Mutating a minibinder against a dienelactone hydrolase domain protein

The target is a dienelactone hydrolase domain-containing protein from Alphaproteobacteria.

Target sequence: MQAFNPETGVEDIAATITHLRGMDICTGRVGAMGYCLGGLLAYLTATRTDSDASVGYYGVSISDRLDEAANITHPLMLHIAGKDQFVPPEAQAAMHAGLDDHPQVTLHDYPEDDHAFARPEGAHYNEKSAALANQRTRDFLKTHLG

Starting design, 90 residues: MKDFFDALLDFVERNPESKEAAKKVLRSAPPEQRPSLEELIREADNLRSDLAAFVFFVKGEKDDGAGVRFRSKDGGEIVIFAPLKPPKKR

Co-folded model of the target and the binder:
Amino acid sequence: MQAFNPETGVEDIAATITHLRGMDICTGRVGAMGYCLGGLLAYLTATRTDSDASVGYYGVSISDRLDEAANITHPLMLHIAGKDQFVPPEAQAAMHAGLDDHPQVTLHDYPEDDHAFARPEGAHYNEKSAALANQRTRDFLKTHLG
Amino acid sequence: MKDFFDALLDFVERNPESKEAAKKVLRSAPPEQRPSLEELIREADNLRSDLAAFVFFVKGEKDDGAGVRFRSKDGGEIVIFAPLKPPKKR
């Protein structure tokens, strides 16, 4: 297992949010959207930064950091692959136990799908599930950033 | 009508990032937005993590957007993005 330290990645993300928000051409609203390891980073963006909205697809290792859920003050949407080979059933159950009742968090389950089901040309691509997840993401982002 | 969020989703699904993508960003942007995008490119070059960072610009029918695409060595990806104000042209 490769060691990944999310701390400097999240620091870079936070600096980027601050810079984007400060640009004269920006409306002042900043969002995040991430996949796989980026799904974990999307969750941590919601728990550690002031992003206005964050979306994660099949994020890994989120169940290890559920103690940070209390820090979430802006909308977060997570798409959970039910048969994700990298996120076992007990980790998924922990995510629901920790996040189902959070007023800022929306979880969507895709019970038949494996990791990366929304990546076109991927071995696990599921056109119906990808279309549904992407529509939910589009509506979510438009609602909170539009 | 295809808004910025539709265009963002298409961009994320199709486009591997490179330094040449950053040059295309500047050429594609309206002239009044280019100085801000150049500053964003410089800011992205100063970031410290192991994540590769690439600036992007996405054009919708009425709204544009810009941001930074972060990519890990393992293929994980996150985009940090902002909708942009409409240009104040006559």
């Amino acid at each position: 297992m490769q060691a990944f330290n999310p701390e400097t990645g999240v620091e870079d993300i936070a600096a980027t949010i601050t810079h984007l928000r400060g640009m004269d051409i920006c409306t002042g609203r900043v969002g995040a959207m991430g996949y796989c390891l980026g799904g974990l980073l999307a969750y941590l963006t919601a728990t550690r930064t002031d992003s206005d909205a964050s979306v994660g697809y099949y994020g890994v290792s989120i169940s290890d950091r559920l103690d940070e859920a209390a820090n979430i003050t802006h909308p977060l949407m997570l798409h959970i692959a039910g048969k994700d080979q990298f996120v076992p059933p007990e980790a998924q159950a922990a995510m629901h136990a920790g996040l189902d009742d959070h007023p800022q968090v929306t979880l969507h389950d895709y019970p038949e799908d494996d990791h990366a089901f929304a990546r076109p040309e991927g071995a696990h691509y599921n056109e119906k599930s990808a279309a549904l997840a992407n529509q939910r993401t589009r509506d979510f982002l438009k609602t909170h950033l539009g | 009508m295809k808004d910025f969020f539709d265009a963002l989703l298409d961009f994320v699904e199709r486009n591997p990032e490179s330094k040449e993508a950053a040059k295309k960003v500047l050429r594609s942007a309206p002239p009044e937005q280019r100085p801000s995008l150049e500053e964003l490119i410089r800011e992205a070059d100063n970031l410290r993590s192991d994540l590769a960072a690439f600036v992007f610009f996405v054009k919708g029918e009425k709204d544009d957007g810009a941001g930074v695409r972060f990519r890990s060595k393992d293929g994980g990806e996150i985009v940090i993005f902002a909708p942009l104000k409409p240009p104040k042209k006559r």

All structures and outcomes here come from computation, and none has been measured in an experiment.

The binder's third strand pairs with the target strand around Gly31 to Tyr35, with binder Ile78, Ile80 and Phe81 resting against hydrophobic residues on either side. The binder's first helix lies along target Met33 and the helix running from Asn134 to Leu145. Its third helix and the following loop cover the target from Thr8 to Ile25. Mutations always refer to the binder, and the starting design is the first running best.

1. Glu43Tyr, Ile80Val and Leu84Gln together are predicted to diminish binding. In the third helix, Tyr43 keeps the glutamate's contact with target His19 and adds packing and backbone hydrogen bonds at Ala15 and Thr16. The shorter Val80, in the third strand, trades target Ala32 for Leu20, while Gln84 puts a polar group against target Ile25. Poorer hydrophobic packing may be the cost, but no single mutation can be blamed. The starting design stays.

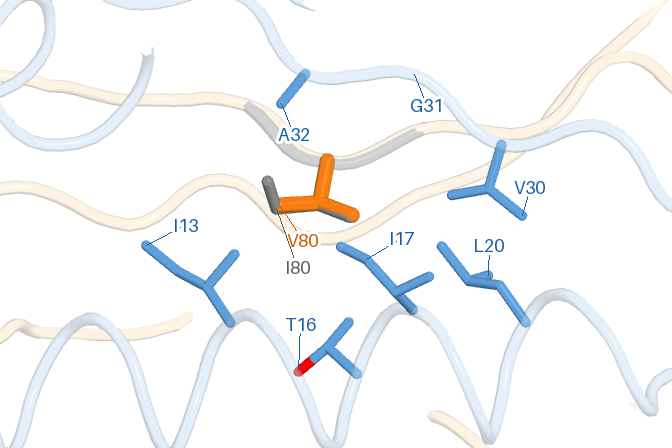
Ile80Val near target Ile13, Thr16, Ile17, Leu20 and Ala32, with the old side chain gray, the new one orange and target residues blue. Throughout, dashed lines are the polar contacts of just the one model drawn; the text follows the consensus of the predictions, so the two can differ.

2. Gln33Tyr, Glu43Phe and Val79Ile are computed to be favorable. Phe43 spreads over target Ala15, Thr16 and His19, where glutamate reached only His19. Tyr33, in the same helix, still meets target Ile25, and Ile79 keeps the strand's backbone bond and packing with target Met33. Greater nonpolar coverage is a plausible reason, though the credit belongs to the set. All three carry forward as the running best.

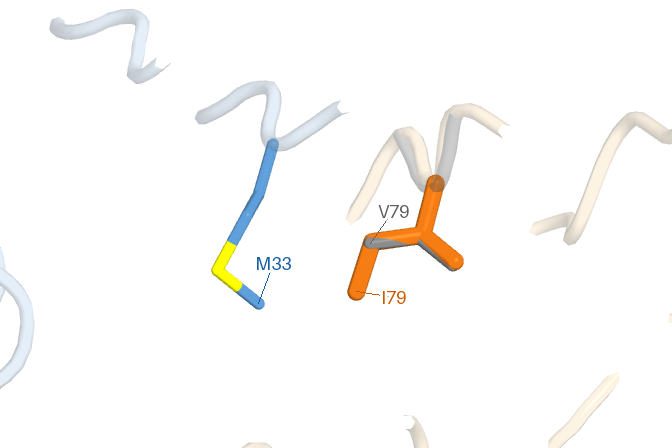
Val79Ile beside target Met33.

3. Ile80Val with Ala82Val leaves predicted binding about the same. Val80 again exchanges target Ala32 for Leu20, and Val82 settles against target Leu20, Cys26 and Val30, which alanine only grazed. A larger side chain may be offsetting a smaller one along the strand. Neither is kept.

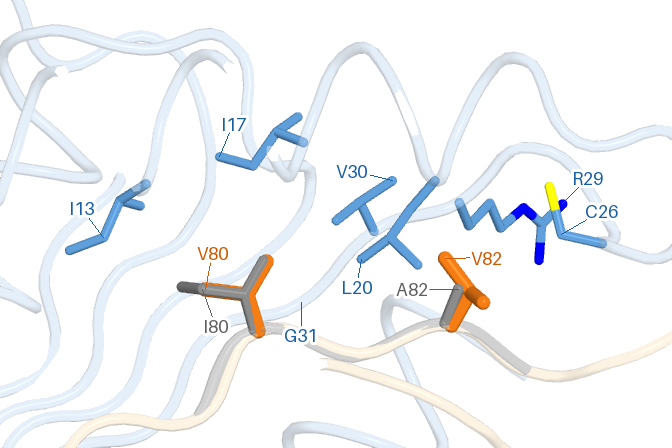
Ile80Val and Ala82Val among target Ile13, Ile17, Leu20, Cys26 and Val30.

4. Phe5Trp and Pro83Asp are computed to be neutral. In the first helix, Trp5 holds target Leu141, Lys142 and Leu145 but lets go of Gly146. At the end of the third strand, Asp83 gains backbone pairing and a salt bridge with target Arg29, plus further hydrogen bonding to Thr27. These additions bring no net benefit, and the running best stands.

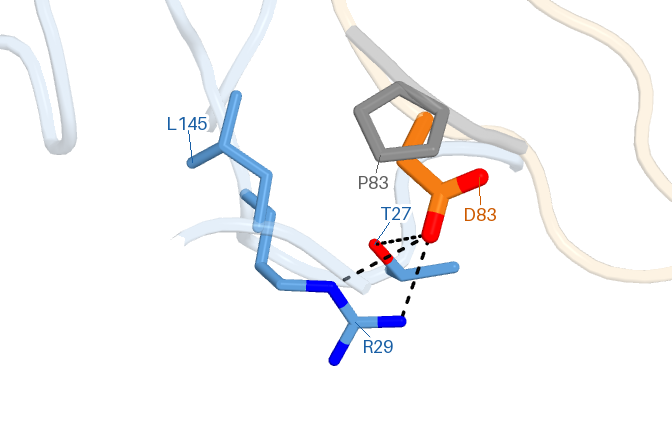
Pro83Asp near target Thr27, Arg29 and Leu145.

5. With Glu39Gln, Gly76Ala and Glu77Phe, the design is expected to bind much as before. Gln39, like the glutamate, only brushes target His19. At the start of the third strand, Ala76 makes firmer contact with target Cys36 and Leu37, and Phe77 adds packing to its backbone bond with target Tyr35. Extra coverage here seems to matter little, and the set is dropped.

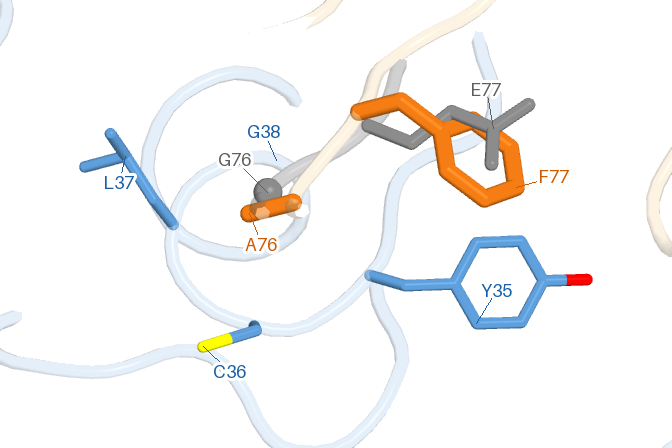
Glu77Phe and Gly76Ala beside target Tyr35, Cys36, Leu37 and Gly38.

6. Phe81Lys with Leu84Tyr is expected to give a far weaker binder. Phe81 was bonded to the backbone of target Gly31 and nestled against Gly31, Ala32, Leu141 and Leu145, while Leu84 lay against target Ile25. Neither replacement holds a steady contact, and binder Asp6, Leu8 and Leu40 also lose packing. A charged lysine in a hydrophobic site is the likely cause, although the tyrosine may contribute. Both are discarded.

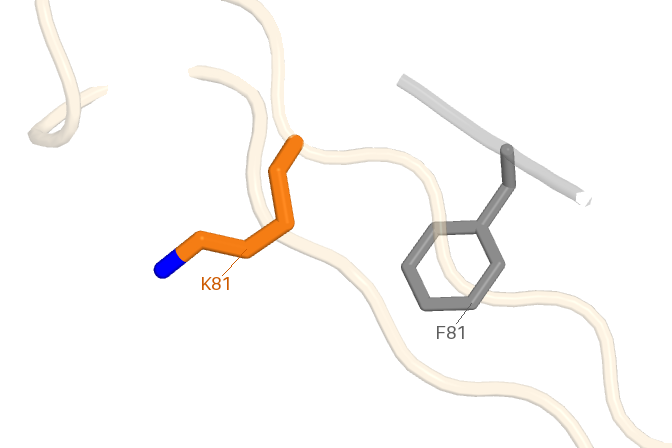
Phe81Lys, with the old binder laid onto the new pose and no target residue close enough to draw.

7. Leu8Glu, Ile79Val and Ala82Gly make little difference to predicted binding. Glu8, in the first helix, hardly reaches target Met33, and Val79 keeps its backbone bond to that residue but loses the packing. Gly82 gives up alanine's light contact with target Leu20, Cys26 and Val30. These side chains appear to be secondary, and the running best is unchanged.

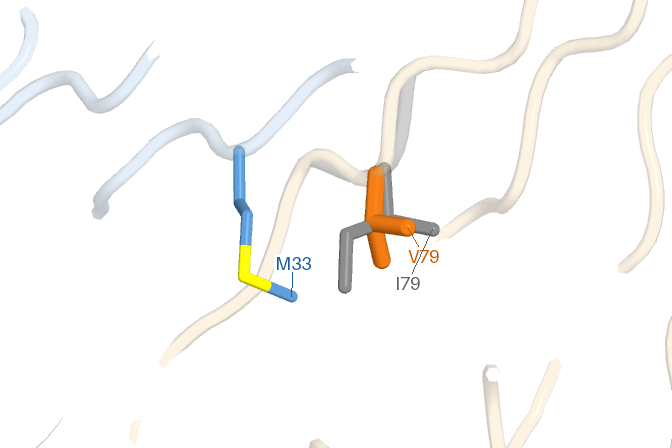
Ile79Val next to target Met33.

8. The computed effect of Glu77Gln and Lys85Ala is negligible. Gln77 keeps the backbone bond to target Tyr35 and adds packing there. In the loop after the strand, Ala85 loses lysine's hydrogen bond to target Asp24 and its packing along Ile25, Cys26 and Thr27, yet still pairs with the Ile25 backbone. The main chain may be what counts at both positions. Neither is adopted.

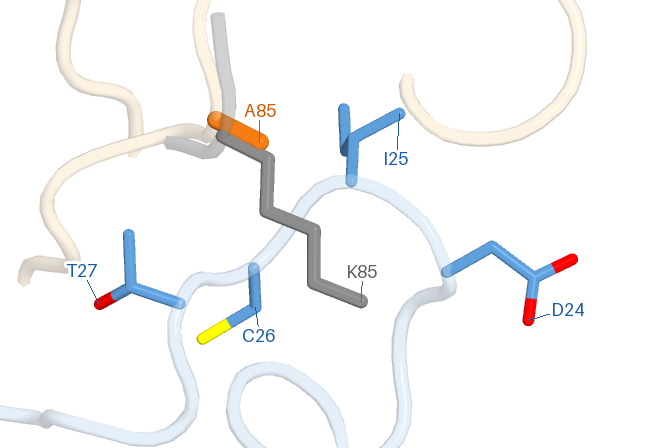
Lys85Ala beside target Asp24, Ile25, Cys26 and Thr27.

9. Ser49Gly and Ile79Val are predicted to leave binding essentially unchanged. In the loop after the third helix, Gly49 retains a backbone hydrogen bond to target Asp12 but loses serine's side-chain bond to it and the packing on Thr8 and Asp12. Val79 meets target Met33 as isoleucine did. The serine hydroxyl looks dispensable, and the running best stays.

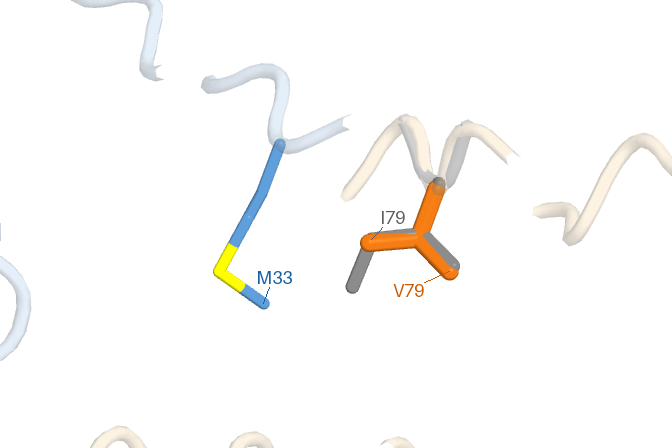
Ile79Val against target Met33.

10. Asp3Trp, Tyr33Val and Leu47Arg come out about even in predicted binding. Near the binder's N-terminus, Trp3 replaces a salt bridge to target Lys142 with packing on Lys142 and Gly146. Val33 still touches target Ile25, suggesting that a ring is unnecessary there. Arg47 rests on target Asp12 as leucine did, without forming a salt bridge. None carries forward.

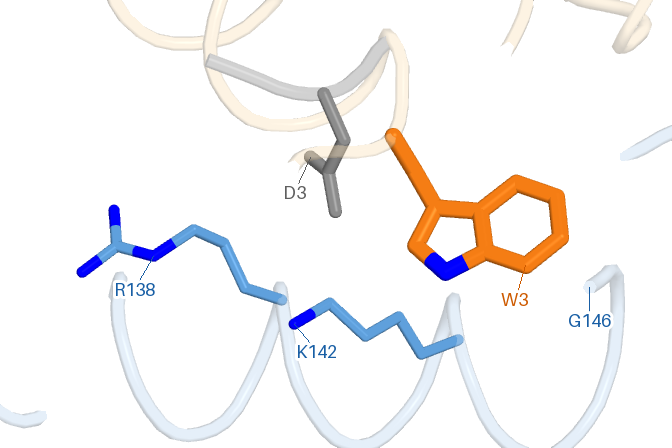
Asp3Trp near target Arg138, Lys142 and Gly146.

11. Asp74Ser with Pro83Thr is predicted to boost binding. Ser74, in a loop, just reaches target Leu37, where aspartate had no steady contact. Thr83 keeps proline's backbone pairing with target Thr27, adds further hydrogen bonding to it and pairs with the Arg29 backbone. Unlike proline, threonine has a backbone NH, which may help extend the sheet. However, Asp83 made similar bonds in step 4 without a gain, so the contacts do not fully explain the result. Both mutations join the running best.

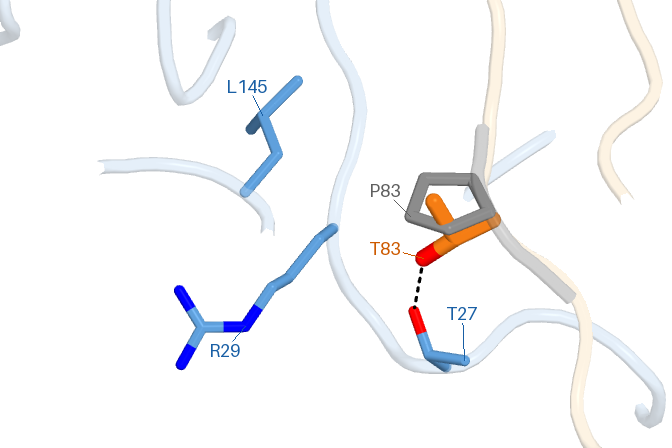
Pro83Thr near target Thr27, Arg29 and Leu145.

12. Glu17Asp and Phe54Gly have no appreciable effect on computed binding. Position 17 is in a loop and position 54 in the first strand, and neither has a steady target contact before or after. That probably explains the indifference, though it says little about the stability of the binder's own fold. The pair is set aside.

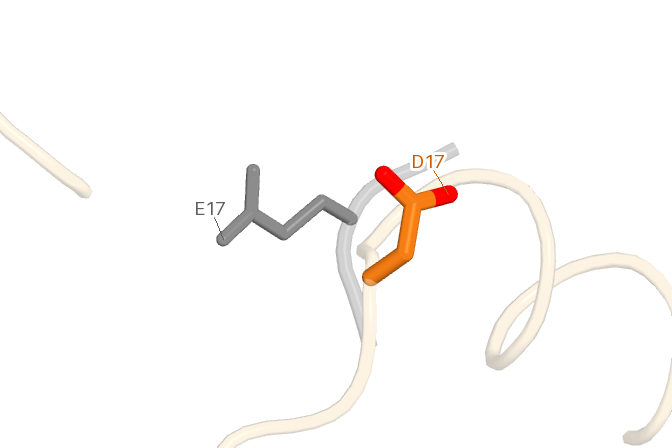
Glu17Asp, with no target residue near enough to be shown.

13. Ser36Asn, Glu39Asp and Ile79Val yield a binder of similar expected strength. In the third helix, Asn36 keeps serine's contact with target Ile25, reaches Met23 and hydrogen-bonds to Asp24. Asp39 remains at the fringe of target His19, and Val79 preserves the contacts with target Met33. The new bond may only replace one to water. The running best holds.

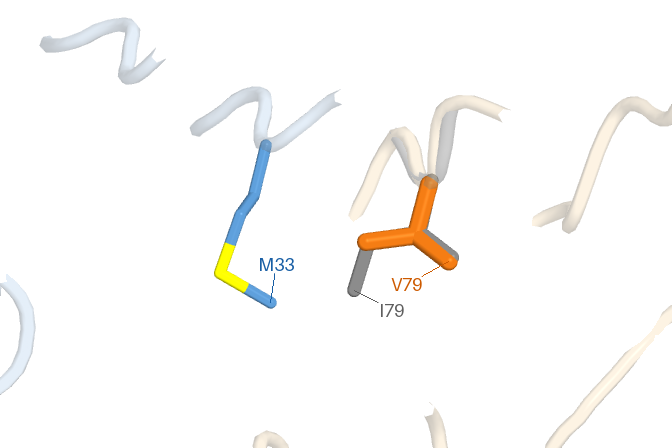
Ile79Val alongside target Met33.

14. Phe43His, Ile79Val and Thr83Lys are computed to be neither favorable nor unfavorable. His43 covers target Ala15, Thr16 and His19 as phenylalanine did and adds a hydrogen bond to Thr16, so a polar ring seems acceptable. Val79 still engages target Met33. Lys83 loses the pairing with target Arg29 and the side-chain bond to Thr27, but hydrogen-bonds to the Gly146 backbone. The mutations are not retained.

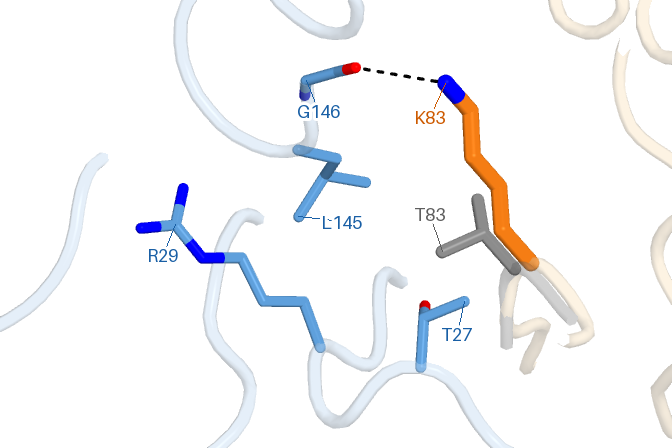
Thr83Lys among target Thr27, Arg29, Leu145 and Gly146.

15. Predicted binding stays level with Ser36Asn and Thr83Lys. Asn36 again adds a hydrogen bond to target Asp24, and Lys83 again reaches target Gly146 while keeping its backbone bonds to Thr27. Threonine's hydroxyl and the pairing with target Arg29 thus appear replaceable. The running best remains in place.

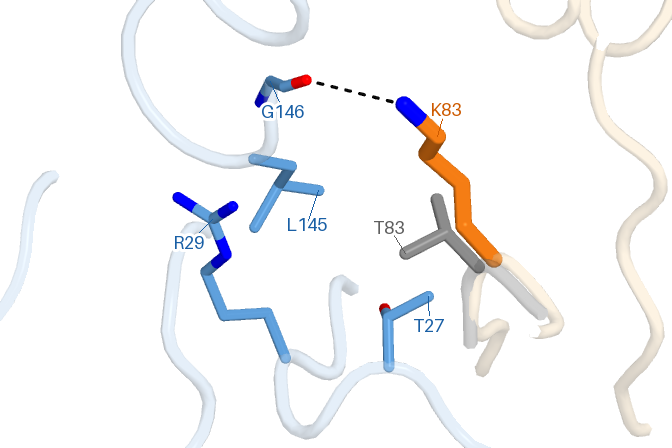
Thr83Lys near target Thr27, Arg29, Leu145 and Gly146.

16. Phe5Met, Phe43Ser and Leu51His are computed to be unfavorable. Met5 shifts toward target Arg138 and loses Leu145 and Gly146, while Ser43 keeps target His19 but uncovers Ala15 and Thr16. In the loop, His51 leaves target Gly9 for Phe4 and Asp12, hydrogen-bonding to the latter, and binder Ser49 loses its own bonds to that aspartate. Removing the aromatic rings and disturbing the loop could each contribute. The set is rejected.

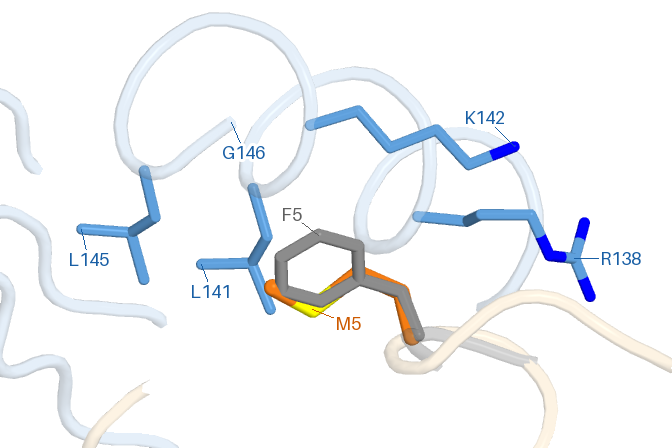
Phe5Met beside target Arg138, Leu141, Lys142, Leu145 and Gly146.

17. A weaker binder is expected from Phe43Tyr, Leu47Tyr and Phe81Thr. Thr81 keeps the backbone bond to target Gly31 but loses all of phenylalanine's packing, including that on Leu141 and Leu145. Tyr43 hydrogen-bonds to the target Ala15 backbone and slips off Thr16, which now bonds to binder Tyr47. The vacated hydrophobic site is a likely cause, in line with step 6, though Tyr43 also appeared in the unfavorable step 1. None is kept.

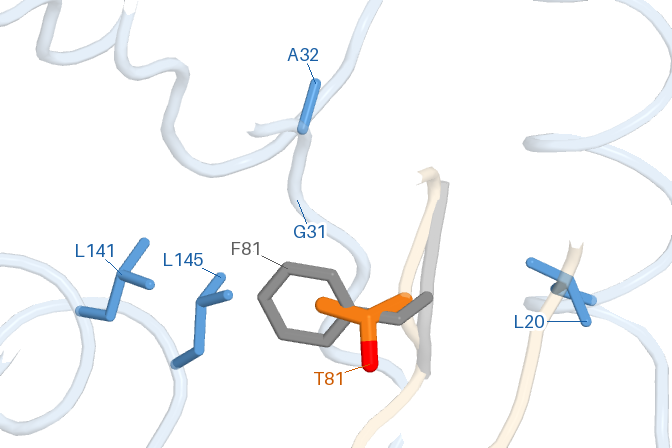
Phe81Thr among target Leu20, Gly31, Ala32, Leu141 and Leu145.

18. Leu40Ala and Ile78Arg are predicted to diminish binding. In the third helix, Ala40 is too short to maintain leucine's packing on target His19 and Leu20. In the strand, Arg78 still touches target Ile13 and Leu41 but loses Gly34 and Ala42, and it brings a charge into nonpolar surroundings. Either could account for the decline, and both are dropped.

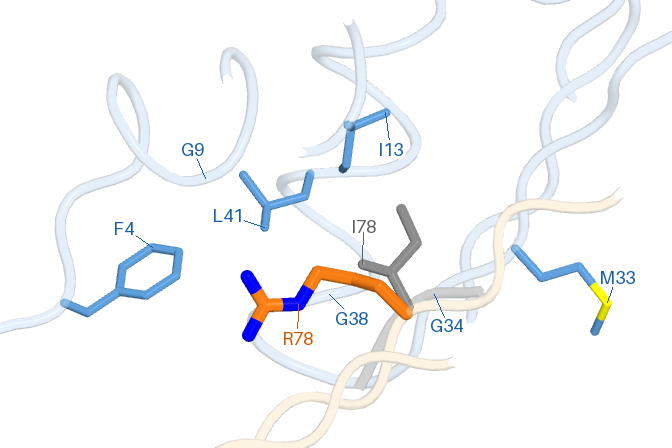
Ile78Arg near target Ile13, Met33, Gly34, Gly38 and Leu41.

The best design overall is the one from step 11, carrying Gln33Tyr, Glu43Phe, Asp74Ser, Val79Ile and Pro83Thr. It is expected to be a stronger binder than the starting design, and its interface is modelled with confidence.

Final sequence: MKDFFDALLDFVERNPESKEAAKKVLRSAPPEYRPSLEELIRFADNLRSDLAAFVFFVKGEKDDGAGVRFRSKSGGEIIIFATLKPPKKR

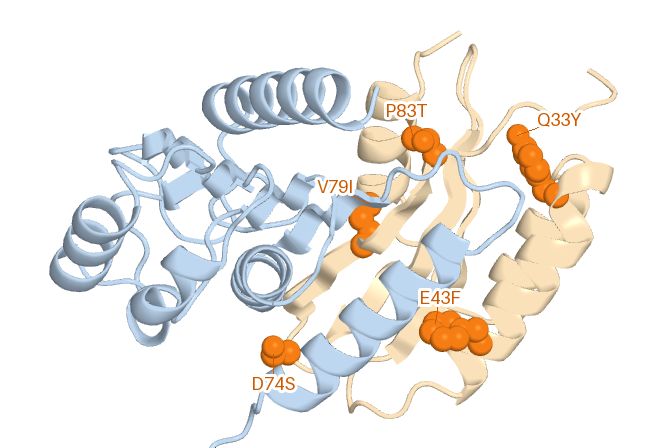
The final complex, with the target pale blue, the binder pale orange and the side chains that differ from the start as orange spheres.

The predictions favor a binder that pairs a strand with target Gly31, Met33 and Tyr35, continues along Thr27 and Ile25, and lines that strand with hydrophobic side chains. The strongest case is for binder Phe81 against target Leu141 and Leu145, followed by Ile78 against target Ile13, Leu41 and Ala42. Binder Ile80 covers target Ile13, Thr16 and Ile17, and position 79 takes isoleucine or valine. At binder position 83, threonine belongs to a favorable pair with Ser74, and lysine serves about as well.

Around the strand, the predictions favor a large aromatic at binder position 5, leucine at 40, and phenylalanine or histidine at 43 over target Ala15, Thr16 and His19. Binder positions 3, 8, 33, 36, 39, 77 and 85 look tolerant, and extra polar contacts at the rim seldom improve predicted binding. Charged or small polar residues at 81, a charge at 78, and small side chains at 40 or 43 are best avoided, with the caution that each was tested only alongside other mutations.